Designing a minibinder against Hahella LptE

The target is the LPS-assembly lipoprotein LptE from Hahella: MSKHKNAVWMGVLVSASIVSGCGFHLRGQVDLPDNLKQMALSCPQESSRDLCLNLKKSLEQAGIQILDSTDDAAVLSINDVKDQRRAVSIGNDAGVAEYEVTRSVKFSFTDAEGNPVIADGKTSQFQSYRFDETSVLGKDKEEEQIRKELNQLLAQDILNRVAVSASRL

The starting binder has 86 residues: MVELYKERVKYLEDSYKRKVENADEEDAKYYRNNLKQDIETAKFFVERRYKYYEEQGPEKNKELLKEMKELIEEMEKILEELKKLD

Structure prediction before any mutation:
Amino acid sequence: MSKHKNAVWMGVLVSASIVSGCGFHLRGQVDLPDNLKQMALSCPQESSRDLCLNLKKSLEQAGIQILDSTDDAAVLSINDVKDQRRAVSIGNDAGVAEYEVTRSVKFSFTDAEGNPVIADGKTSQFQSYRFDETSVLGKDKEEEQIRKELNQLLAQDILNRVAVSASRL
Amino acid sequence: MVELYKERVKYLEDSYKRKVENADEEDAKYYRNNLKQDIETAKFFVERRYKYYEEQGPEKNKELLKEMKELIEEMEKILEELKKLD
Repeated sequence: MSKHKNAVWMGVLVSASIVSGCGFHLRGQVDLPDNLKQMALSCPQESSRDLCLNLKKSLEQAGIQILDSTDDAAVLSINDVKDQRRAVSIGNDAGVAEYEVTRSVKFSFTDAEGNPVIADGKTSQFQSYRFDETSVLGKDKEEEQIRKELNQLLAQDILNRVAVSASRL
Repeated sequence: MVELYKERVKYLEDSYKRKVENADEEDAKYYRNNLKQDIETAKFFVERRYKYYEEQGPEKNKELLKEMKELIEEMEKILEELKKLD
């Protein structure tokens, strides 16, 4: 009786240690292919600056080193950013409309030898929000916050696309 | 009211001019598209206010309606000029 209880407790302790380490890794981190430990990030346009700041942060949080030079490096390039605001609902209230804000991005990814891994990547994200005269007059910050959220979503999409493509899945 | 929209339109134009001064062609296109959308949105809200006051009786708010119409025409001119750059 007591020997079996002691063996069960020891087995549970060892199993708990292994599960805790593995569970923490599996729940909290993106699994990156070994060939994706470092890259350069190319953002030639001012219009892509804020997206590229988010993308750099997302890549670094995933454990990727961002290099200062594109020479002999894998390169992720942000080639185009386009914003669109479109009315999706116009209520009976004269001073309010519902708008959809979309940000669309074109990107490419080349390996360290210069071979295209993603030649013509495209992704977009959107959110809807209630838009009123304080918004159009620039007296609220809601649309600015939505655009920041779109950049975060786009950065995650691009990271996922690059990680999948580099893994040769 | 109208004066706040006039200030907003002026700000948007001035901001655009500063942004495109040293921009390459792709950044200029991005900034131009943003100005178009901001002006179109402002025009939409001014047009809704114009219709509201017009329905109250055009003589009741005659001077306000005139100012709103002039602003709408200014915004339409800005949009037309931006389209020429496409």

Binder helix 2 runs from target Q45, E46 and S47, across the strand carrying target D83 and R85, to a patch around target I90, G95 and F131. Binder helix 1 rests against target E133, V136 and L137. All structures and binding outcomes here are computed, not measured.

Each trial mutates the incumbent, the best design so far. Residues of LptE are marked "target"; all others belong to the binder.

1. Problem: Y11 has no steady target contact, while T41 hydrogen-bonds to target R85 and lies against target F131. What does Y11F/T41I do? Solution: Predicted binding is weaker, and the starting design stays. F11 remains out of steady contact, I41 meets target R85, Y99 and V136, and both position 41 and the Q37 backbone lose their hydrogen bonds to target R85. Those losses may contribute, but the effect of removing the Y11 hydroxyl cannot be separated from them.

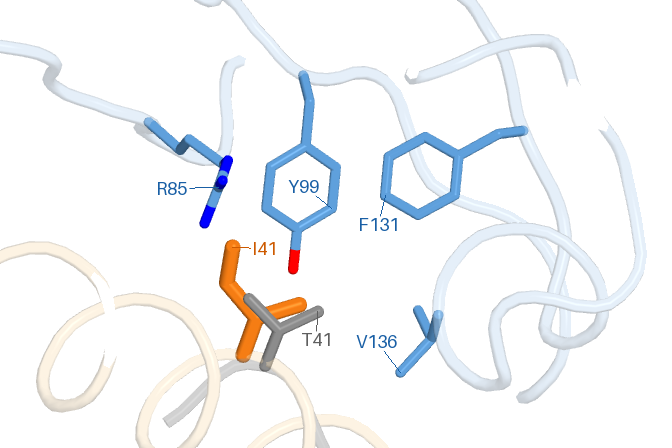
T41I is shown with target R85, Y99, F131 and V136, the old side chain in gray, the new in orange and target residues in blue. These views use one predicted model apiece and draw its polar contacts as dashes; the text follows the consensus of the predictions, so the two can differ.

2. Problem: D38 forms a salt bridge with target R85, and F45 nestles among target G95, F131, D132, E133 and V136. How does D38G/F45Y fare? Solution: It is predicted to impair binding severely, and no reliable bound arrangement emerges. Glycine removes the charge and tends to destabilize helices, while tyrosine brings a hydroxyl that needs a partner. Either could be responsible.

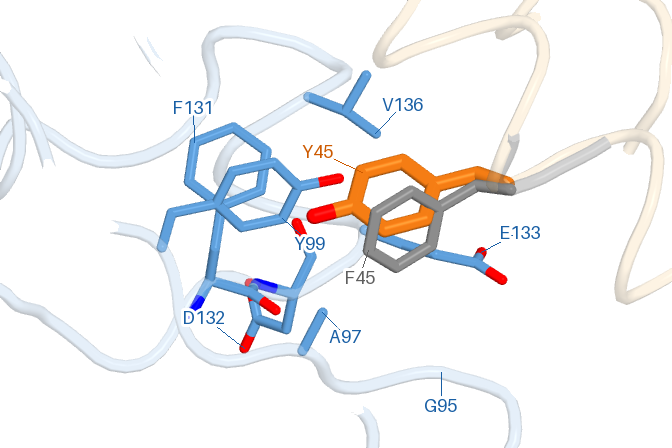
F45Y is overlaid on the earlier pose with target G95, Y99, F131, E133 and V136.

3. Problem: D27 touches target Q45 and hydrogen-bonds to target E46 and S47, while Q37 bonds to the backbone of target D83 and R85. What follows from D27N/Q37L? Solution: Predicted binding is far weaker, with the binder's placement uncertain. Leucine's side chain cannot hydrogen-bond and asparagine lacks aspartate's charge, so two polar attachments may suffer together.

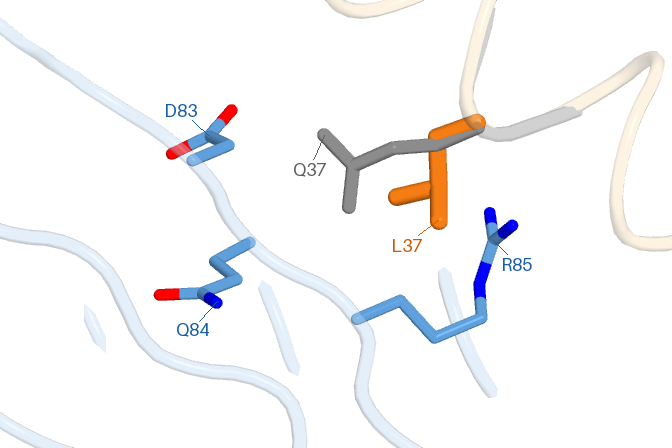
Q37L is overlaid on the earlier pose with target D83, Q84 and R85.

4. Problem: R8 bonds to the backbone of target V136 and touches target L137, and D38 pairs with target R85. What is the effect of R8Y/D38R? Solution: The pair is expected to reduce affinity sharply, and yields no trustworthy complex. Repulsion between R38 and target R85 is a plausible cause, though neither mutation is tested alone.

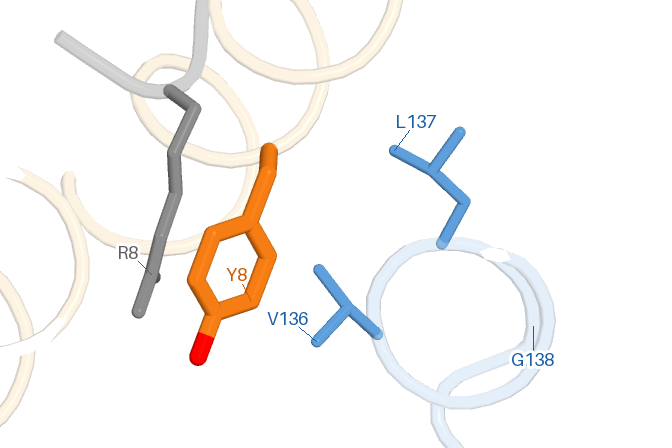
R8Y appears beside target V136, L137 and G138.

5. Problem: Y30 lies on target S47, V81 and D83 and hydrogen-bonds to target D83 and R103; T41 contacts target R85 and F131. How does Y30K/T41I compare? Solution: Predicted binding is much weaker, and the binder cannot be placed with confidence. A flexible lysine probably cannot replace a ring that both covers surface and positions a hydroxyl, although I41's share is unknown.

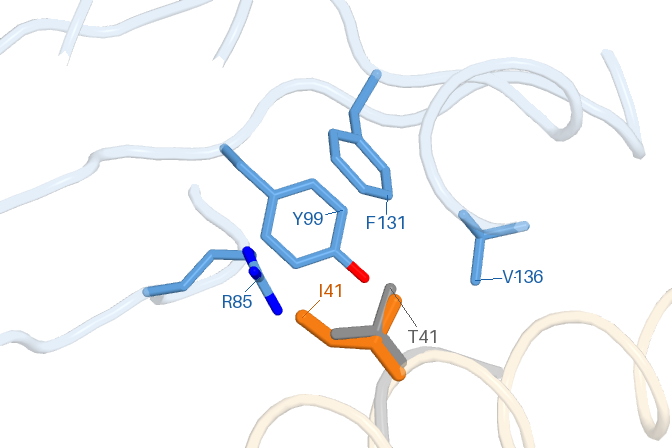
T41I is overlaid on the earlier pose with target R85, Y99, F131 and V136.

6. Problem: R8 contacts target V136 and L137, whereas Y31 only grazes target E46 and S47. What happens with R8Y/Y31W? Solution: It is predicted to impair binding greatly. There is no dependable structure to explain why; the larger W31 might crowd the region where D27 attaches.

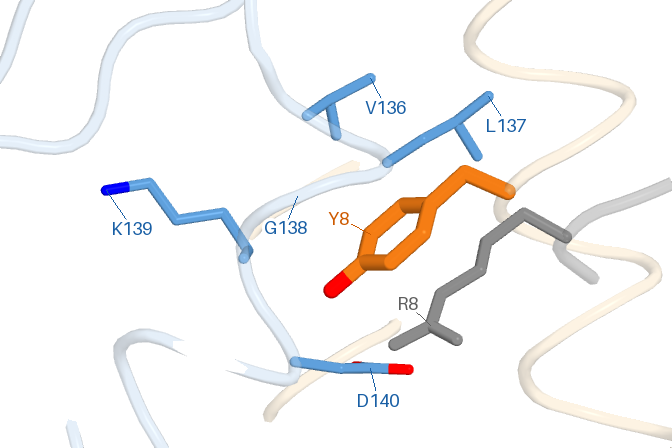
R8Y is drawn with target V136, L137, G138, K139 and D140.

7. Problem: E26 touches target Q45 and sits near the similarly charged target D80, while R48 rests on target A94 and bonds to its backbone. What does E26M/R48N do? Solution: Predicted binding is far weaker, with no clear docking arrangement. Asparagine may be too short to reach the target loop, outweighing any relief from removing the charge at 26.

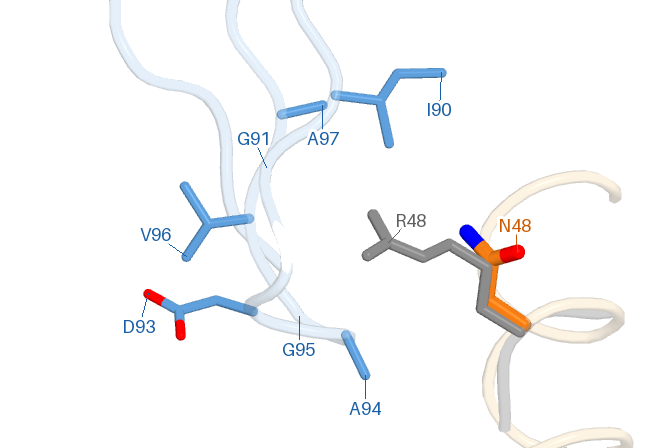
R48N is overlaid on the earlier pose with target I90, G91, D93, A94 and G95.

8. Problem: E26 still lies by target Q45 and D80, and N34 just brushes target D83. How does E26K/N34Q fare? Solution: It is predicted to improve binding and becomes the incumbent. K26 keeps the contact with target Q45 and bonds to the backbone of target N79, while F45 gains contact with target V96. Since Q34 makes no steady contact, the likelier explanation is that lysine suits the acidic neighborhood of target D80, though its effect is not isolated.

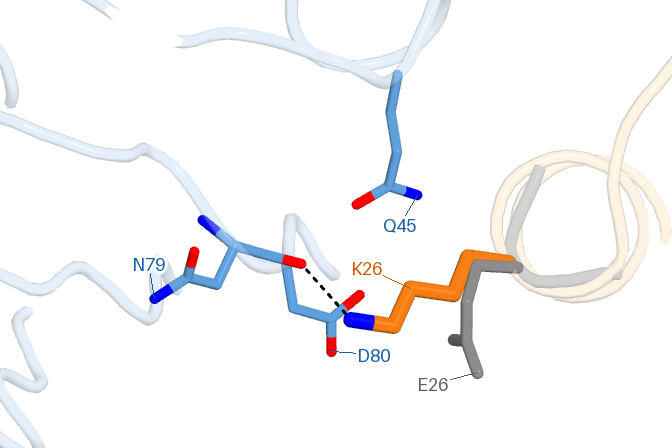
E26K is shown with target Q45, N79 and D80.

9. Problem: R8 contacts target V136 and L137, and F45 sits among target G95, V96, F131, D132, E133 and V136. What follows from R8Y/F45W? Solution: The pair is expected to enhance affinity, and both mutations are carried forward. Y8 lies against target V136 and L137 and hydrogen-bonds to target K139. W45 touches target I90, G95, V96, A97, F131 and E133 and hydrogen-bonds to target Y99. Nearby, L4 gains target T134 and V136, while Y5 loses target L137 and T41 loses target F131. The indole plausibly fills this largely nonpolar patch better while supplying a hydrogen-bond donor, but Y8 may share the credit.

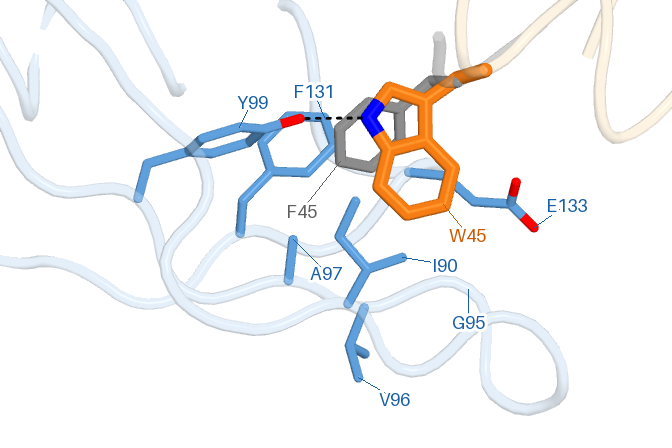
F45W is shown among target I90, G95, V96, A97, Y99, F131 and E133.

10. Problem: D24, in a loop, grazes target P44, and K26 contacts target Q45 and N79. What is the effect of D24L/K26T? Solution: Predicted binding is much weaker. L24 still only skims target P44, and T26 keeps target Q45 but loses the bond to target N79. R48 trades a salt bridge with target E133 for a bond to the backbone of target G91. Losing lysine's reach and charge may matter, but these modest changes do not fully explain so large a drop.

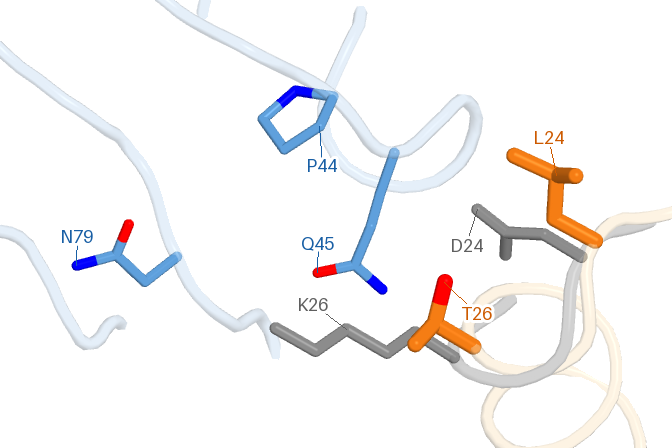
K26T and D24L appear with target P44, Q45 and N79.

11. Problem: Q37 bonds to the strand at target D83 and R85, and R49 forms a salt bridge with target E133. How does Q37L/R49L compare? Solution: It is expected to reduce affinity greatly, leaving the complex poorly defined. Leucine favors helices but reproduces neither side-chain interaction, which probably accounts for the loss.

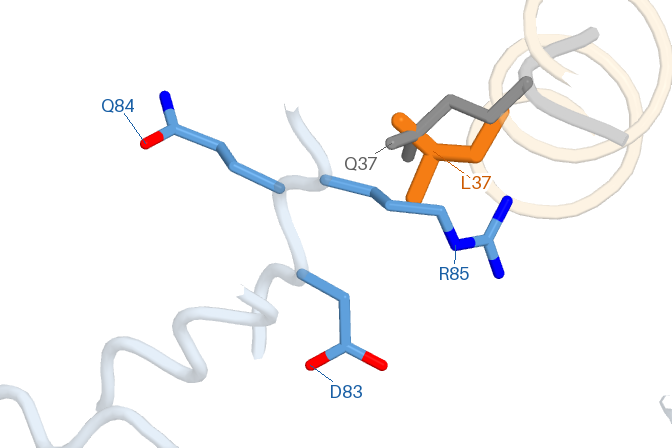
Q37L is drawn beside target D83, Q84 and R85.

12. Problem: D38 now pairs with target R85 and K139, close to target E143; R48 contacts target N92 and pairs with target E133. What does D38S/R48E do? Solution: Predicted binding is far weaker. The binder shifts: S38 has no steady contact, E48 rests on target Y99, and L4 leaves target V136 and L137. Removing salt bridges at both positions may let it slip, and new contacts from Y5 and Y8 apparently fail to compensate.

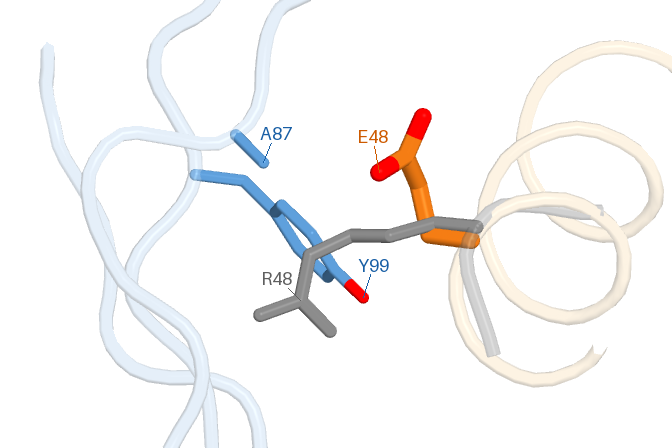
R48E is shown with target A87 and Y99, the old binder overlaid on the new pose.

13. Problem: Y30 hydrogen-bonds to target D83 and R103, and R48 reaches target N92 and E133. What happens with Y30M/R48K? Solution: It is predicted to impair binding severely, and no credible placement is found. Methionine lacks the ring and hydroxyl, so losing Y30 is a likely cause, as in trial 5. Lysine preserves the charge at 48 but not arginine's bonding geometry, which could also count.

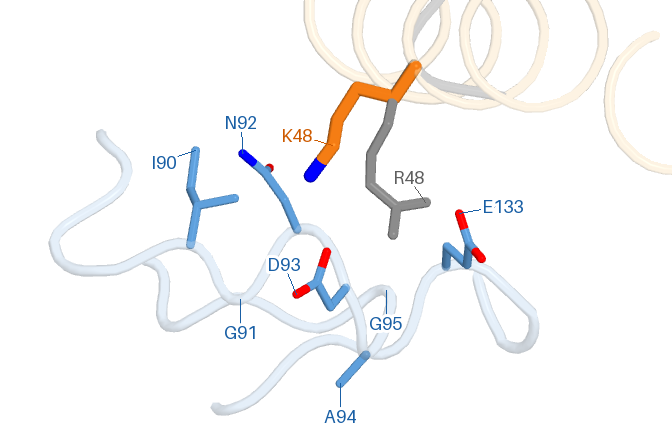
R48K is overlaid on the earlier pose with target I90, G91, N92, A94 and E133.

14. Problem: K26 contacts target Q45 and N79, and D27 bonds to target S47 and the backbone of target E46 and S47. How does K26D/D27E fare? Solution: Predicted binding is much weaker, with the bound geometry unresolved. D26 returns a negative charge to the vicinity of target D80, and the extra methylene of E27 may misalign its hydrogen bonds.

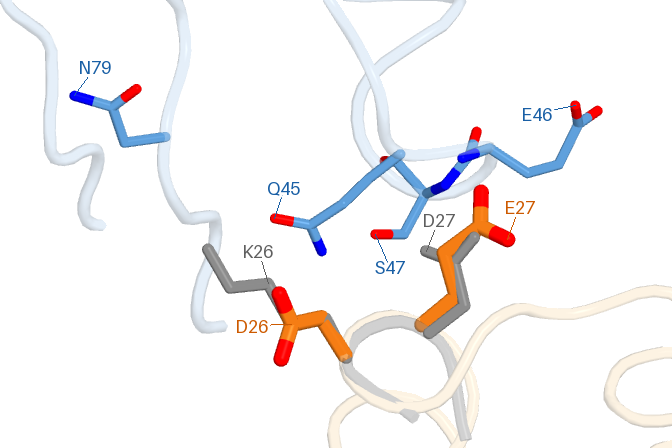
D27E and K26D are overlaid on the earlier pose with target Q45, E46, S47 and N79.

15. Problem: Q37 holds the strand from target D83 to R85, and D38 pairs with target R85 and K139. What follows from Q37M/D38V? Solution: The pair is expected to reduce affinity steeply, and gives no reliable complex. Nonpolar side chains here would likely cover charged and backbone groups without offering them partners.

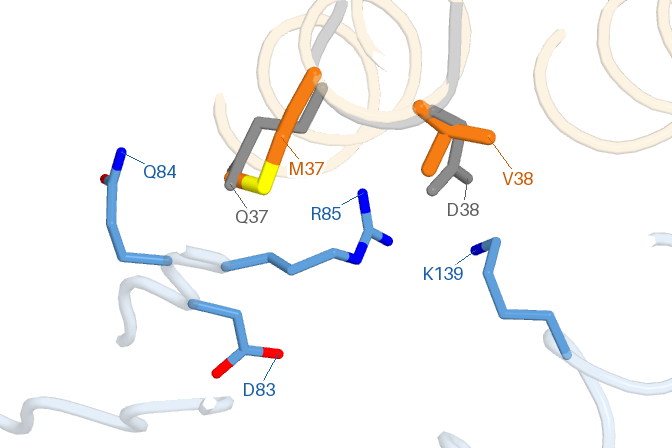
Q37M and D38V are overlaid on the earlier pose with target D83, Q84, R85 and K139.

16. Problem: Q34 lightly touches target D83 and R147, while T41 bonds to target R85 and rests on target Y99. What is the effect of Q34L/T41I? Solution: Predicted binding is stronger, making this the incumbent. I41 fits against target Y99 and K139, L34 only grazes target D83 and R85, and D27 gains a hydrogen bond to target Q45. Hydrogen bonds are lost from position 41 and the Q37 backbone to target R85, from Y8 to target K139, and from R48 to target N92. Nonpolar packing and leucine's preference for helices may outweigh them. T41I has different partners in trials 1 and 5, and no W45 beside it, so those results need not conflict with this one.

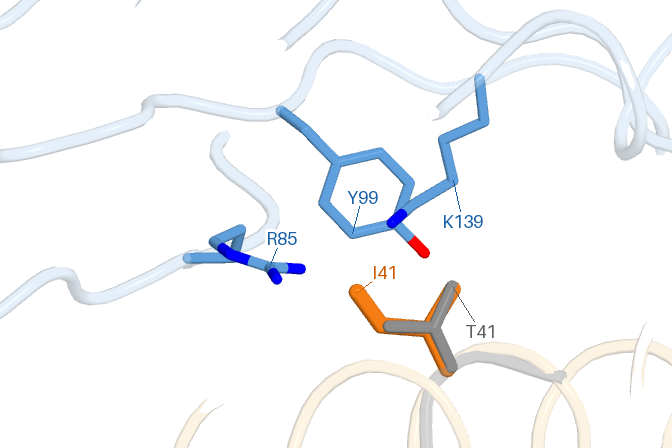
T41I appears with target R85, Y99 and K139.

17. Problem: L12 scarcely reaches target D140, while Q37 lies along target Q84 and R85 and bonds to target D83 and R85. What does L12F/Q37V do? Solution: It is predicted to impair binding greatly, and the binder's position is uncertain. Short, branched valine cannot supply glutamine's hydrogen bonds, a likely cause consistent with the leucine and methionine variants. The bulk of F12 may add to the cost.

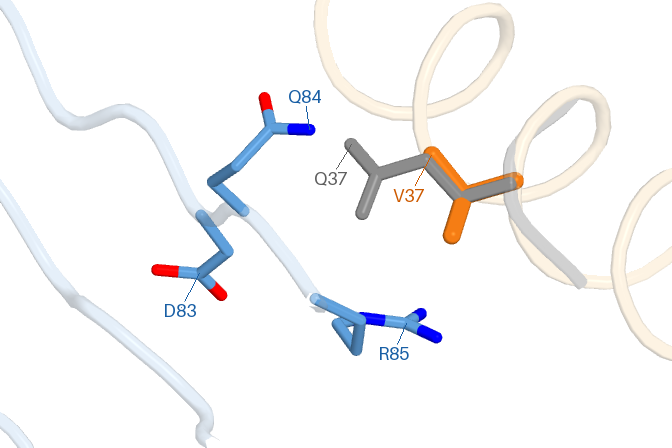
Q37V is overlaid on the earlier pose with target D83, Q84 and R85.

18. Problem: Y11 now touches and hydrogen-bonds to target D140, and K26 contacts target Q45 and N79. How does Y11F/K26E compare? Solution: Predicted binding is weaker, so the incumbent stays. F11 touches target D140 without bonding, while E26 loses target N79 and sits near target D80. D27 loses its bond to target Q45 and W45 its contact with target I90, although R48 gains bonds to the backbone of target G91 and N92. The missing hydroxyl and renewed repulsion are both plausible causes.

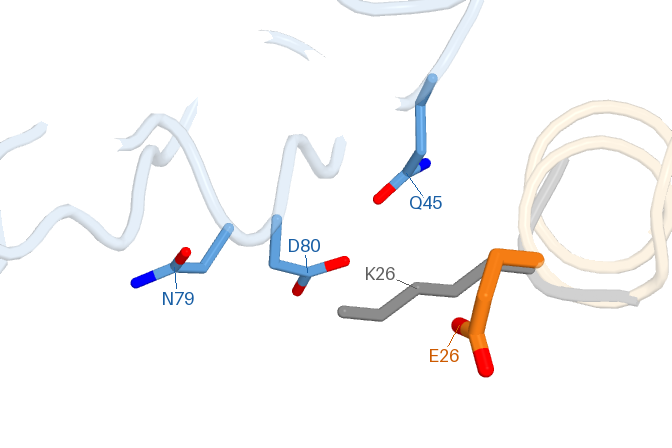
K26E is drawn with target Q45, N79 and D80.

The best design comes from trial 16 and carries R8Y/E26K/N34L/T41I/F45W, with predicted binding far stronger than at the start: MVELYKEYVKYLEDSYKRKVENADEKDAKYYRNLLKQDIEIAKFWVERRYKYYEEQGPEKNKELLKEMKELIEEMEKILEELKKLD

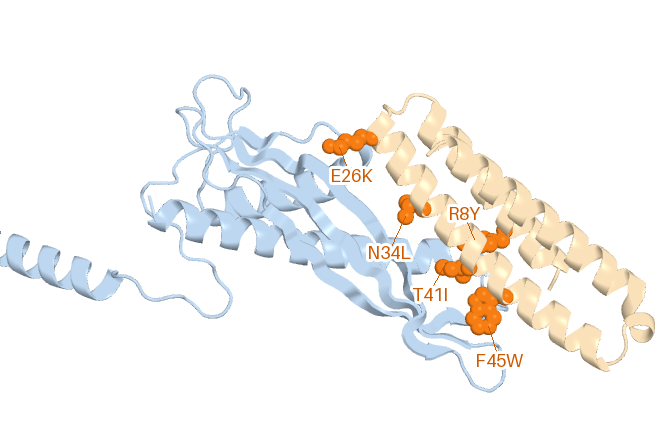
The final complex shows the target in pale blue and the binder in pale orange, with side chains that differ from the start as orange spheres.

Because every trial pairs two mutations, preferences at single positions are inferences. The predictions favor a precise polar face on helix 2: a short carboxylate at 27 for target Q45 to S47, tyrosine at 30 for target D83 and R103, glutamine at 37 for the target strand's backbone, and aspartate at 38 for target R85 and K139. They also favor lysine at 26 near target N79 and D80, and keeping the arginines at 48 and 49 by target A94 and E133.

Alongside this face, the predictions favor substantial packing side chains: tryptophan at 45 among target I90, V96, Y99 and F131, tyrosine at 8 joining L4 and Y5 over target V136 and L137, and isoleucine at 41 against target Y99, accompanied by leucine at 34. Tyrosine at 11 offers a hydroxyl to target D140. They disfavor an acid at 26, loss of the ring at 30, nonpolar residues at 37, and removal or reversal of the charge at 38.